Side-chain changes in a minibinder against an archaeal SRP19

The starting design was a 92-residue minibinder that laid its first helix against the signal recognition particle 19 kDa protein (SRP19) of Halobacterium salinarum. None of these binders was made or tested, so every structure and binding outcome is a prediction.

Target sequence: MVENVIWPAYFDAALSRRDGRRVPMELAVEEPSIDEIATAVQQVGYDAVVERDVAYPRRHWDAAGRVLVKDADDAKNTLVQAVAAYVGALRD

Starting binder sequence: HPYYNAGGRPLTPAEREVLRKIRAAVIIAKTILRRLDKQPEDQRRLKVEKFARDLVRFRAILESVDASDPALDELADGMDELAALIAKRRAQ

Predicted complex (target, then binder):
């Protein structure tokens, strides 16, 4: 099945879009965690596999992990926005 | 954009915060409803009806905001899409 890779950097309010953020600031969070992202992925209806000790290539010193999203038939931007929305809701 | 100044005040910070939370909830609801078959079968009907109740509440809040901002238009469009998904799932 098709897999999408979701990096914590996508949601990080401290990063510019050039540095890897993929959501607008109103959907971004400070210090996104891999566990929040995995929870969000599962809660919006996707299967998730967590890889904890992998670094985002642009931030090779920070092994914040990543989430592999299984059976992701939606456009990547749609998936990323839904995950961001849920991560934000977890922090409310 | 030229039409944003047609007869309304800016959103207050409190209004922006409420609308941000509603935007997130609408994104989550639409995502779950598009993939409703991925939710536990015994939860599907309950989620459809919860989102329908939420939509009624969200529309009432949006109607109470006497302001002009592109975020209001975008949210109204998202709510219309959510309404269509709810109707589709109720018909199944």
């Amino acid at each position: 099945m098709v897999e999408n890779v979701i990096w914590p950097a996508y949601f990080d309010a401290a990063l510019s879009r050039r540095d890897g953020r993929r959501v607008p600031m109103e959907l971004a969070v400070e210090e996104p965690s891999i566990d929040e992202i995995a929870t969000a992925v599962q809660q919006v209806g996707y299967d998730a596999v967590v890889e904890r000790d992998v670094a985002y290539p642009r931030r090779h010193w920070d092994a914040a992990g990543r989430v592999l999203v299984k059976d992701a038939d939606d456009a990547k931007n749609t998936l990323v926005q839904a995950v961001a929305a849920y991560v934000g809701a977890l922090r409310d | 954009h030229p039409y944003y100044n047609a007869g309304g005040r800016p959103l207050t910070p409190a209004e922006r915060e409420v609308l941000r939370k509603i935007r997130a909830a609408v994104i989550i609801a639409k995502t779950i409803l598009r993939r409703l078959d991925k939710q536990p079968e015994d939860q599907r009907r309950l989620k459809v009806e919860k989102f329908a109740r939420d939509l009624v509440r969200f529309r009432a809040i949006l109607e109470s905001v006497d302001a002009s901002d592109p975020a209001l238009d975008e949210l109204a469009d998202g709510m219309d899409e959510l309404a269509a998904l709810i109707a589709k799932r109720r018909a199944q």

In the middle of the interface, the binder's Ala24, Ile27, Ile28, Thr31 and Ile32 covered a largely nonpolar patch formed by the target's Val44, Ala82, Ala85 and Tyr86. At one end, the binder's Glu17 and Lys21 lay near the target's Asp92. At the other, the binder's Arg35 and Lys38 met the target loops carrying Gly45, Tyr46, Asp71 and Asp73. Each design was built from, and compared with, the best sequence so far, called the parent sequence.

The first design combined two changes, Arg34Tyr and Arg35Lys. Arg34 had only grazed the target's Asp74 and Thr78, whereas Arg35 had hydrogen-bonded to the target's Gly45 backbone, rested on Tyr46 and formed a salt bridge with Asp73. The design underperformed badly in silico, and no reliable placement on the target emerged. Lysine keeps the positive charge but lacks arginine's flat guanidinium group, which can donate hydrogen bonds in several directions. That may have mattered, although the two changes could not be judged separately.

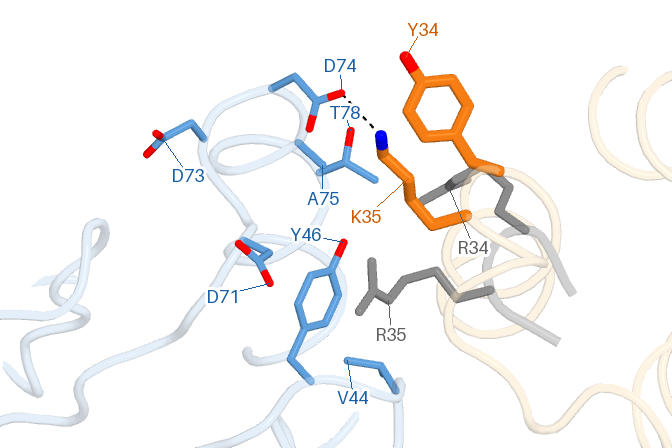
Arg34Tyr and Arg35Lys near the target's Tyr46, Asp73, Asp74 and Thr78, with old side chains in gray, new ones in orange and target residues in blue. Here and below, any dashes link polar atoms that lie close in one sampled model; the text counts only contacts that most of the models share.

Arg20Glu reversed the charge of a binder residue that had lightly brushed the target's Glu26. In silico, this design fell far below the parent sequence, and its bound position was uncertain. A carboxylate here would face an acidic part of the target, so repulsion was a plausible cause.

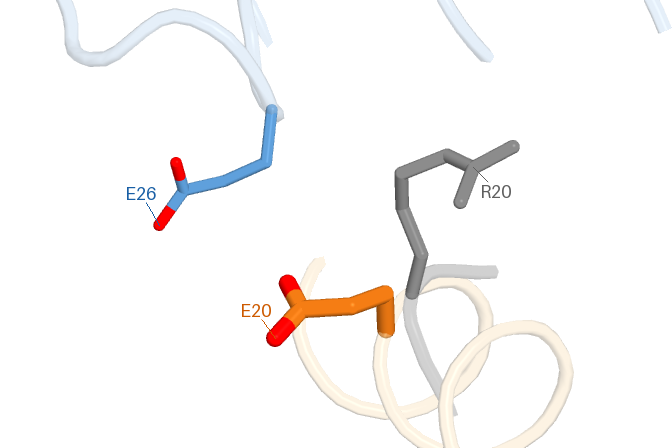
Arg20Glu beside the target's Glu26.

Arg35Gln put a neutral amide in place of the arginine that engaged the target's Gly45, Tyr46 and Asp73. The result was a large underperformance in silico, with no dependable model of the complex. Glutamine can donate hydrogen bonds, but it is shorter and cannot form a salt bridge, so it probably could not tie the two target loops to the binder.

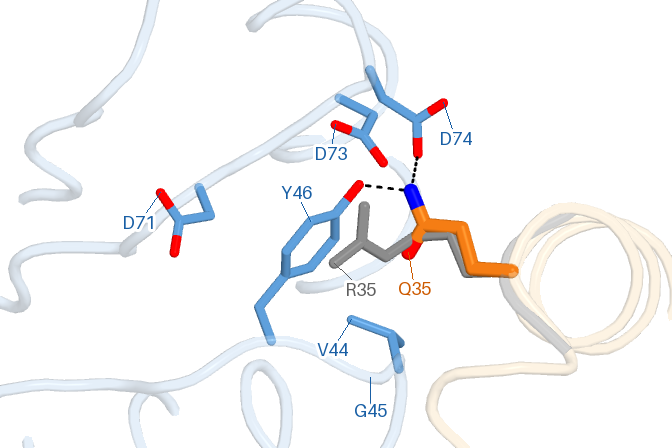
Arg35Gln with the target's Gly45, Tyr46, Asp71 and Asp73.

Arg20Lys exchanged one basic residue for another at the binder's glancing contact with the target's Glu26. It underperformed the parent sequence in silico. The lysine still skimmed Glu26, and the binder's Glu17 no longer sat close to the like-charged Asp92 of the target, so the contacts did not explain the decline. Since lysine cost less than glutamate had, positive charge seemed useful here, with arginine preferred.

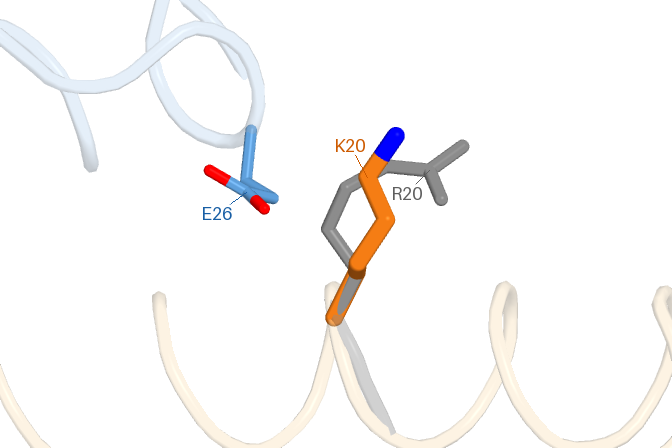
Arg20Lys next to the target's Glu26.

Arg23Lys made the same exchange one helical turn along, where the arginine had made only faint contact with the target's Pro24, Glu26 and Leu27. This design outperformed in silico and became the parent sequence. Lys23 lay against Glu26 and formed a salt bridge with it. Elsewhere, the binder's Arg35 gained a salt bridge to the target's Asp71, while the binder's Ile32 lost its packing against the target's Val44. The shorter lysine probably placed its charge at a better distance from Glu26.

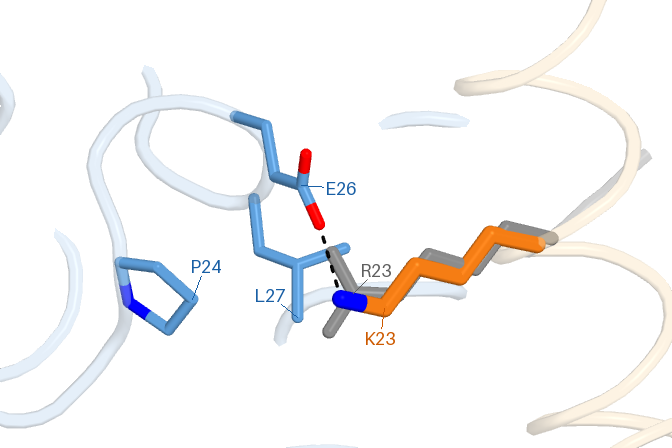
Arg23Lys with the target's Pro24, Glu26 and Leu27.

Ile27Val removed one carbon from the binder side chain that sat on the target's Ala82 and Ala85. The design underperformed by a wide margin in silico and could not be placed with confidence. Alanines present a low, nonpolar surface that a partner must reach across to touch, and valine may have been just too short.

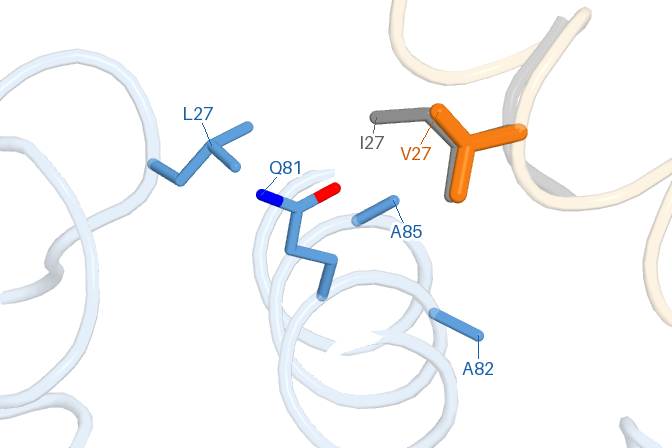
Ile27Val facing the target's Leu27, Gln81, Ala82 and Ala85.

Lys21Asn replaced a lysine that, in this parent sequence, only just reached the target's Asp92. A steep drop in silico followed, and the binding arrangement was left unresolved. Losing length and positive charge near an aspartate may have contributed, as may asparagine's poor fit in helices. So slight a contact did not by itself account for the size of the effect.

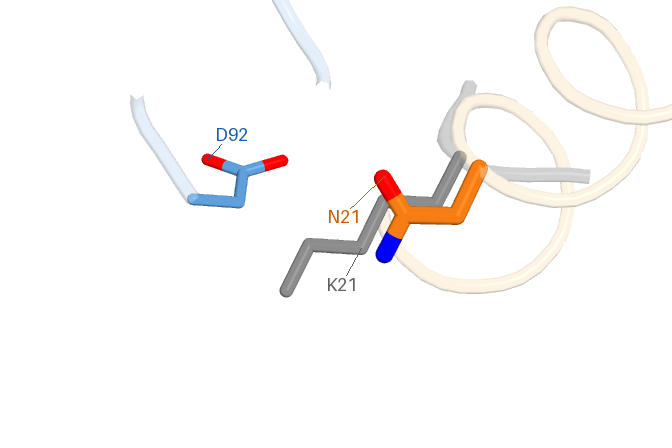
Lys21Asn near the target's Asp92.

Arg35Leu introduced a nonpolar side chain where the arginine bonded to the target's Gly45 backbone, leaned on Tyr46 and now paired with both Asp71 and Asp73. It heavily underperformed in silico, yielding no trustworthy complex. Leucine could in principle pack against a tyrosine, but it offers nothing to a backbone carbonyl or a carboxylate, and those polar partners were likely essential to the site.

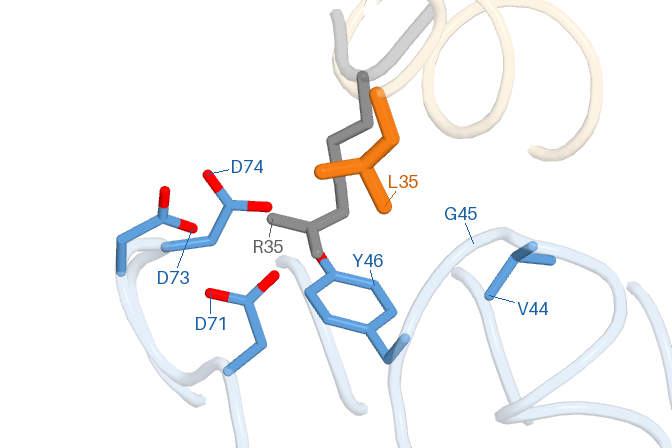
Arg35Leu, laid onto the parent's pose, with the target's Gly45, Tyr46, Asp71 and Asp73.

Ala24Leu and Lys30Arg came together in the next design. Ala24 had rested on the target's Ala85, and Lys30 had no lasting contact with the target. The pair outperformed the parent sequence in silico, and both changes were carried forward. Leu24 covered the target's Gly88 as well as Ala85, while Arg30 still made no steady contact. The binder's Arg35 also traded its salt bridge with the target's Asp71 for a hydrogen bond to that residue's backbone. Glycine leaves an open space on a helix that leucine could plausibly fill, but neither change was tried alone, so the gain belonged to the pair.

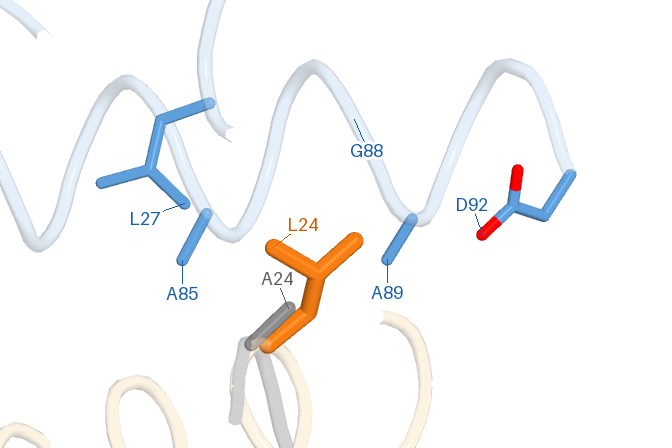
Ala24Leu with the target's Ala85, Gly88 and Ala89.

Arg35Thr placed a small hydroxyl-bearing residue at the binder position that reached the target's Gly45 and Asp71 backbones, Tyr46 and Asp73. This design greatly underperformed in silico, and no convincing bound position was found. Threonine presumably had neither the reach nor the charge to serve those partners, in keeping with the other replacements here.

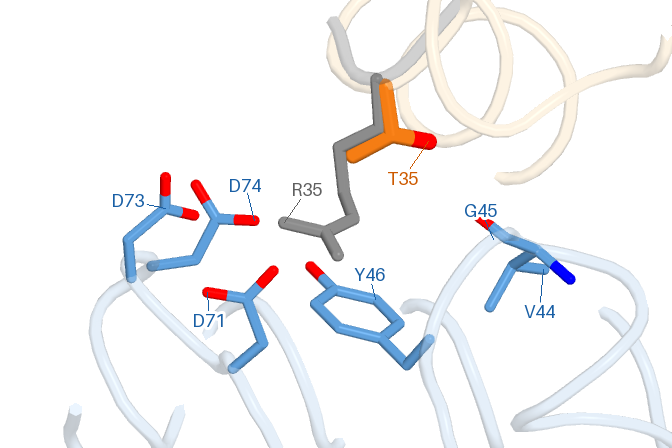
Arg35Thr, overlaid on the parent's pose, among the target's Gly45, Tyr46, Asp71 and Asp73.

Ile28Trp enlarged the binder side chain that packed against the target's Ala85 and Tyr86. The parent sequence far outperformed it in silico, and the new complex could not be modelled reliably. In the middle of a closely fitted interface, a rigid indole ring may have had no room without pushing the helices apart.

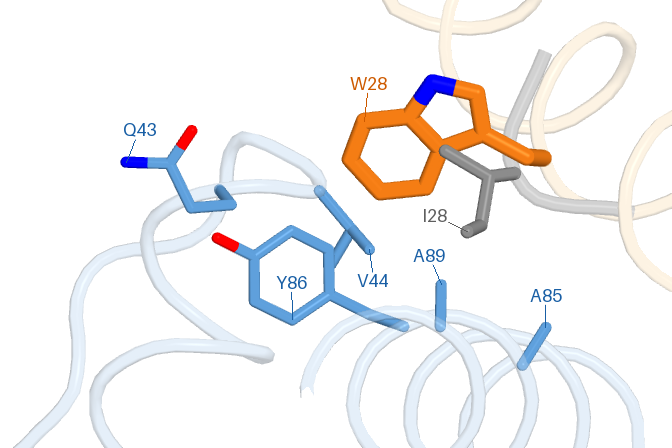
Ile28Trp with the target's Val44, Ala85, Tyr86 and Ala89.

Lys23Glu and Arg35Gly altered both sides of the binder's nonpolar patch. Lys23 had been paired with the target's Glu26, and Arg35 with the target loops around Gly45 and Asp73. Together they underperformed severely in silico and gave no credible placement. Glutamate would set like charges against each other, while glycine would remove the arginine's side chain entirely and could loosen the helix. Either might have been enough.

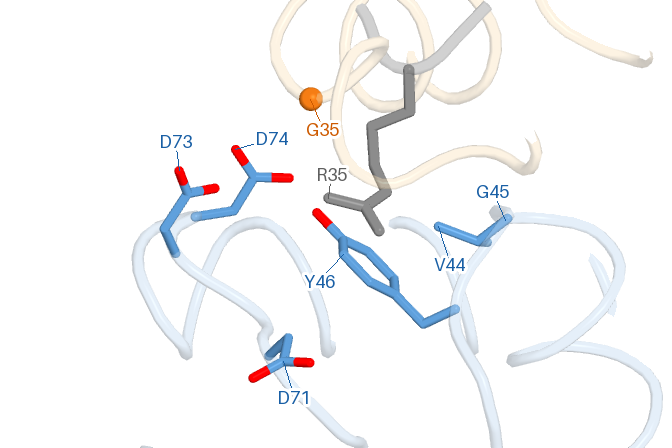
Arg35Gly with the target's Gly45, Tyr46, Asp71 and Asp73.

Leu24His and Ile27Thr changed the residues that covered the target's Ala85 and Gly88, and its Ala82 and Ala85, respectively. In silico the design ranked far beneath the parent sequence, with its position on the target in doubt. Both changes brought polar atoms to a surface with few hydrogen-bond partners, and threonine, like valine, is shorter than isoleucine. These were reasonable explanations, though the share of each change was unknown.

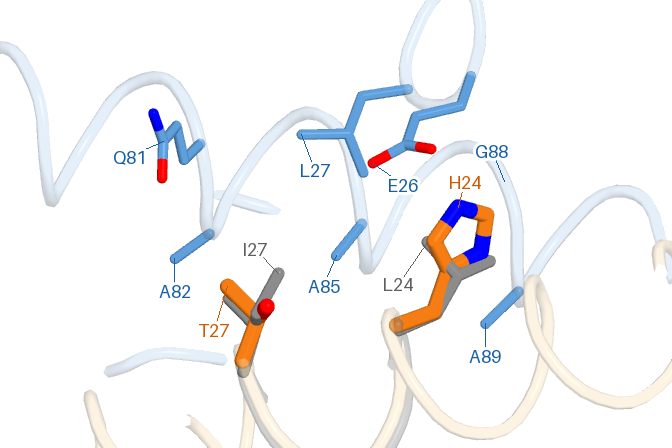
Leu24His and Ile27Thr opposite the target's Ala82, Ala85 and Gly88.

Lys21Arg kept the charge of a lysine that by now packed against the target's Asp92. The design underperformed in silico. Arg21 retained the packing and added a salt bridge with Asp92, so the contacts did not explain the result. An exposed salt bridge can be worth little, because both partners give up water and freedom of movement to form it. Lysine remained preferable to both arginine and asparagine here.

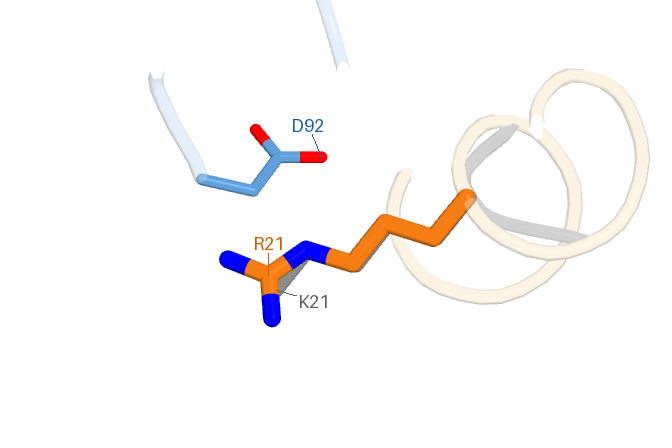
Lys21Arg alongside the target's Asp92.

Gln39Phe changed a residue in the loop just beyond the binder's first helix, where glutamine had lightly touched the target's Gln43, Val44 and Gly45. This design strongly outperformed in silico and was adopted as the parent sequence. Phe39 packed against Val44 and Gly45, and the binder's Arg35 gained packing against Gly45 too. The ring likely extended the nonpolar interface, lying across a valine and the exposed backbone of a glycine at an edge where there was room for it.

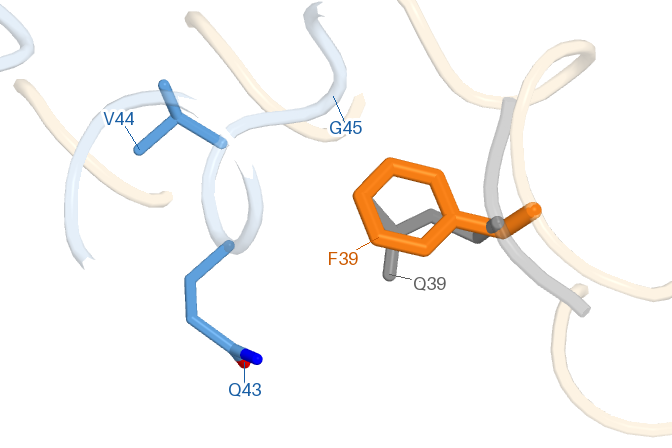
Gln39Phe with the target's Gln43, Val44 and Gly45.

Arg34Glu reversed the charge of a residue that only grazed the target's Thr78. It underperformed the parent sequence by a large margin in silico. Glu34 made no persistent contact with the target. Losing such a faint touch seemed too little to explain this, but the target's Asp74 lay nearby and could have repelled the glutamate. The earlier design containing Arg34Tyr had also removed this positive charge, though alongside another change.

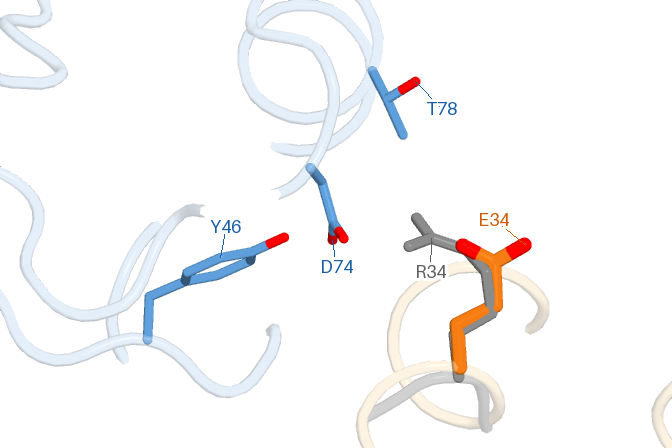
Arg34Glu near the target's Tyr46, Asp74 and Thr78.

The best design overall carried Arg23Lys, Ala24Leu, Lys30Arg and Gln39Phe. It far outperformed the starting design in silico, and its interface was predicted with confidence. In that model, the binder's Arg20 formed a salt bridge with the target's Asp92, its Arg35 paired with both Asp71 and Asp73, and its Ile32 again touched Val44.

Final binder sequence: HPYYNAGGRPLTPAEREVLRKIKLAVIIARTILRRLDKFPEDQRRLKVEKFARDLVRFRAILESVDASDPALDELADGMDELAALIAKRRAQ

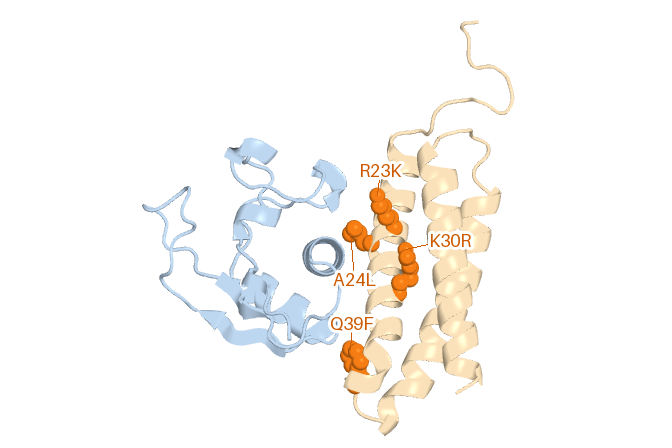
The whole final complex, with the target in pale blue, the binder in pale orange and the side chains that differ from the start as orange spheres.

For this target, the predictions favored a closely fitted nonpolar center. That meant isoleucine at binder positions 27 and 28 over the target's Ala82, Ala85 and Tyr86, with leucine at 24, gained together with Arg30, reaching the target's Gly88. Phenylalanine at binder position 39 extended the cover over the target's Val44 and Gly45. The binder's Thr31, Ile32 and Lys38 also made contacts but were never varied.

Around that center, the predictions favored particular basic residues on the binder: arginine at 35 for the target's Gly45, Tyr46, Asp71 and Asp73, lysine at 23 for Glu26, arginine at 20 and lysine at 21 near Asp92, and arginine at 34 near Asp74 and Thr78. They argued against replacing Arg35, shortening Ile27, putting tryptophan at 28, making the center polar, or turning acidic side chains toward the target's acidic rim. Lysine and arginine were not interchangeable, and the preferred one depended on the position.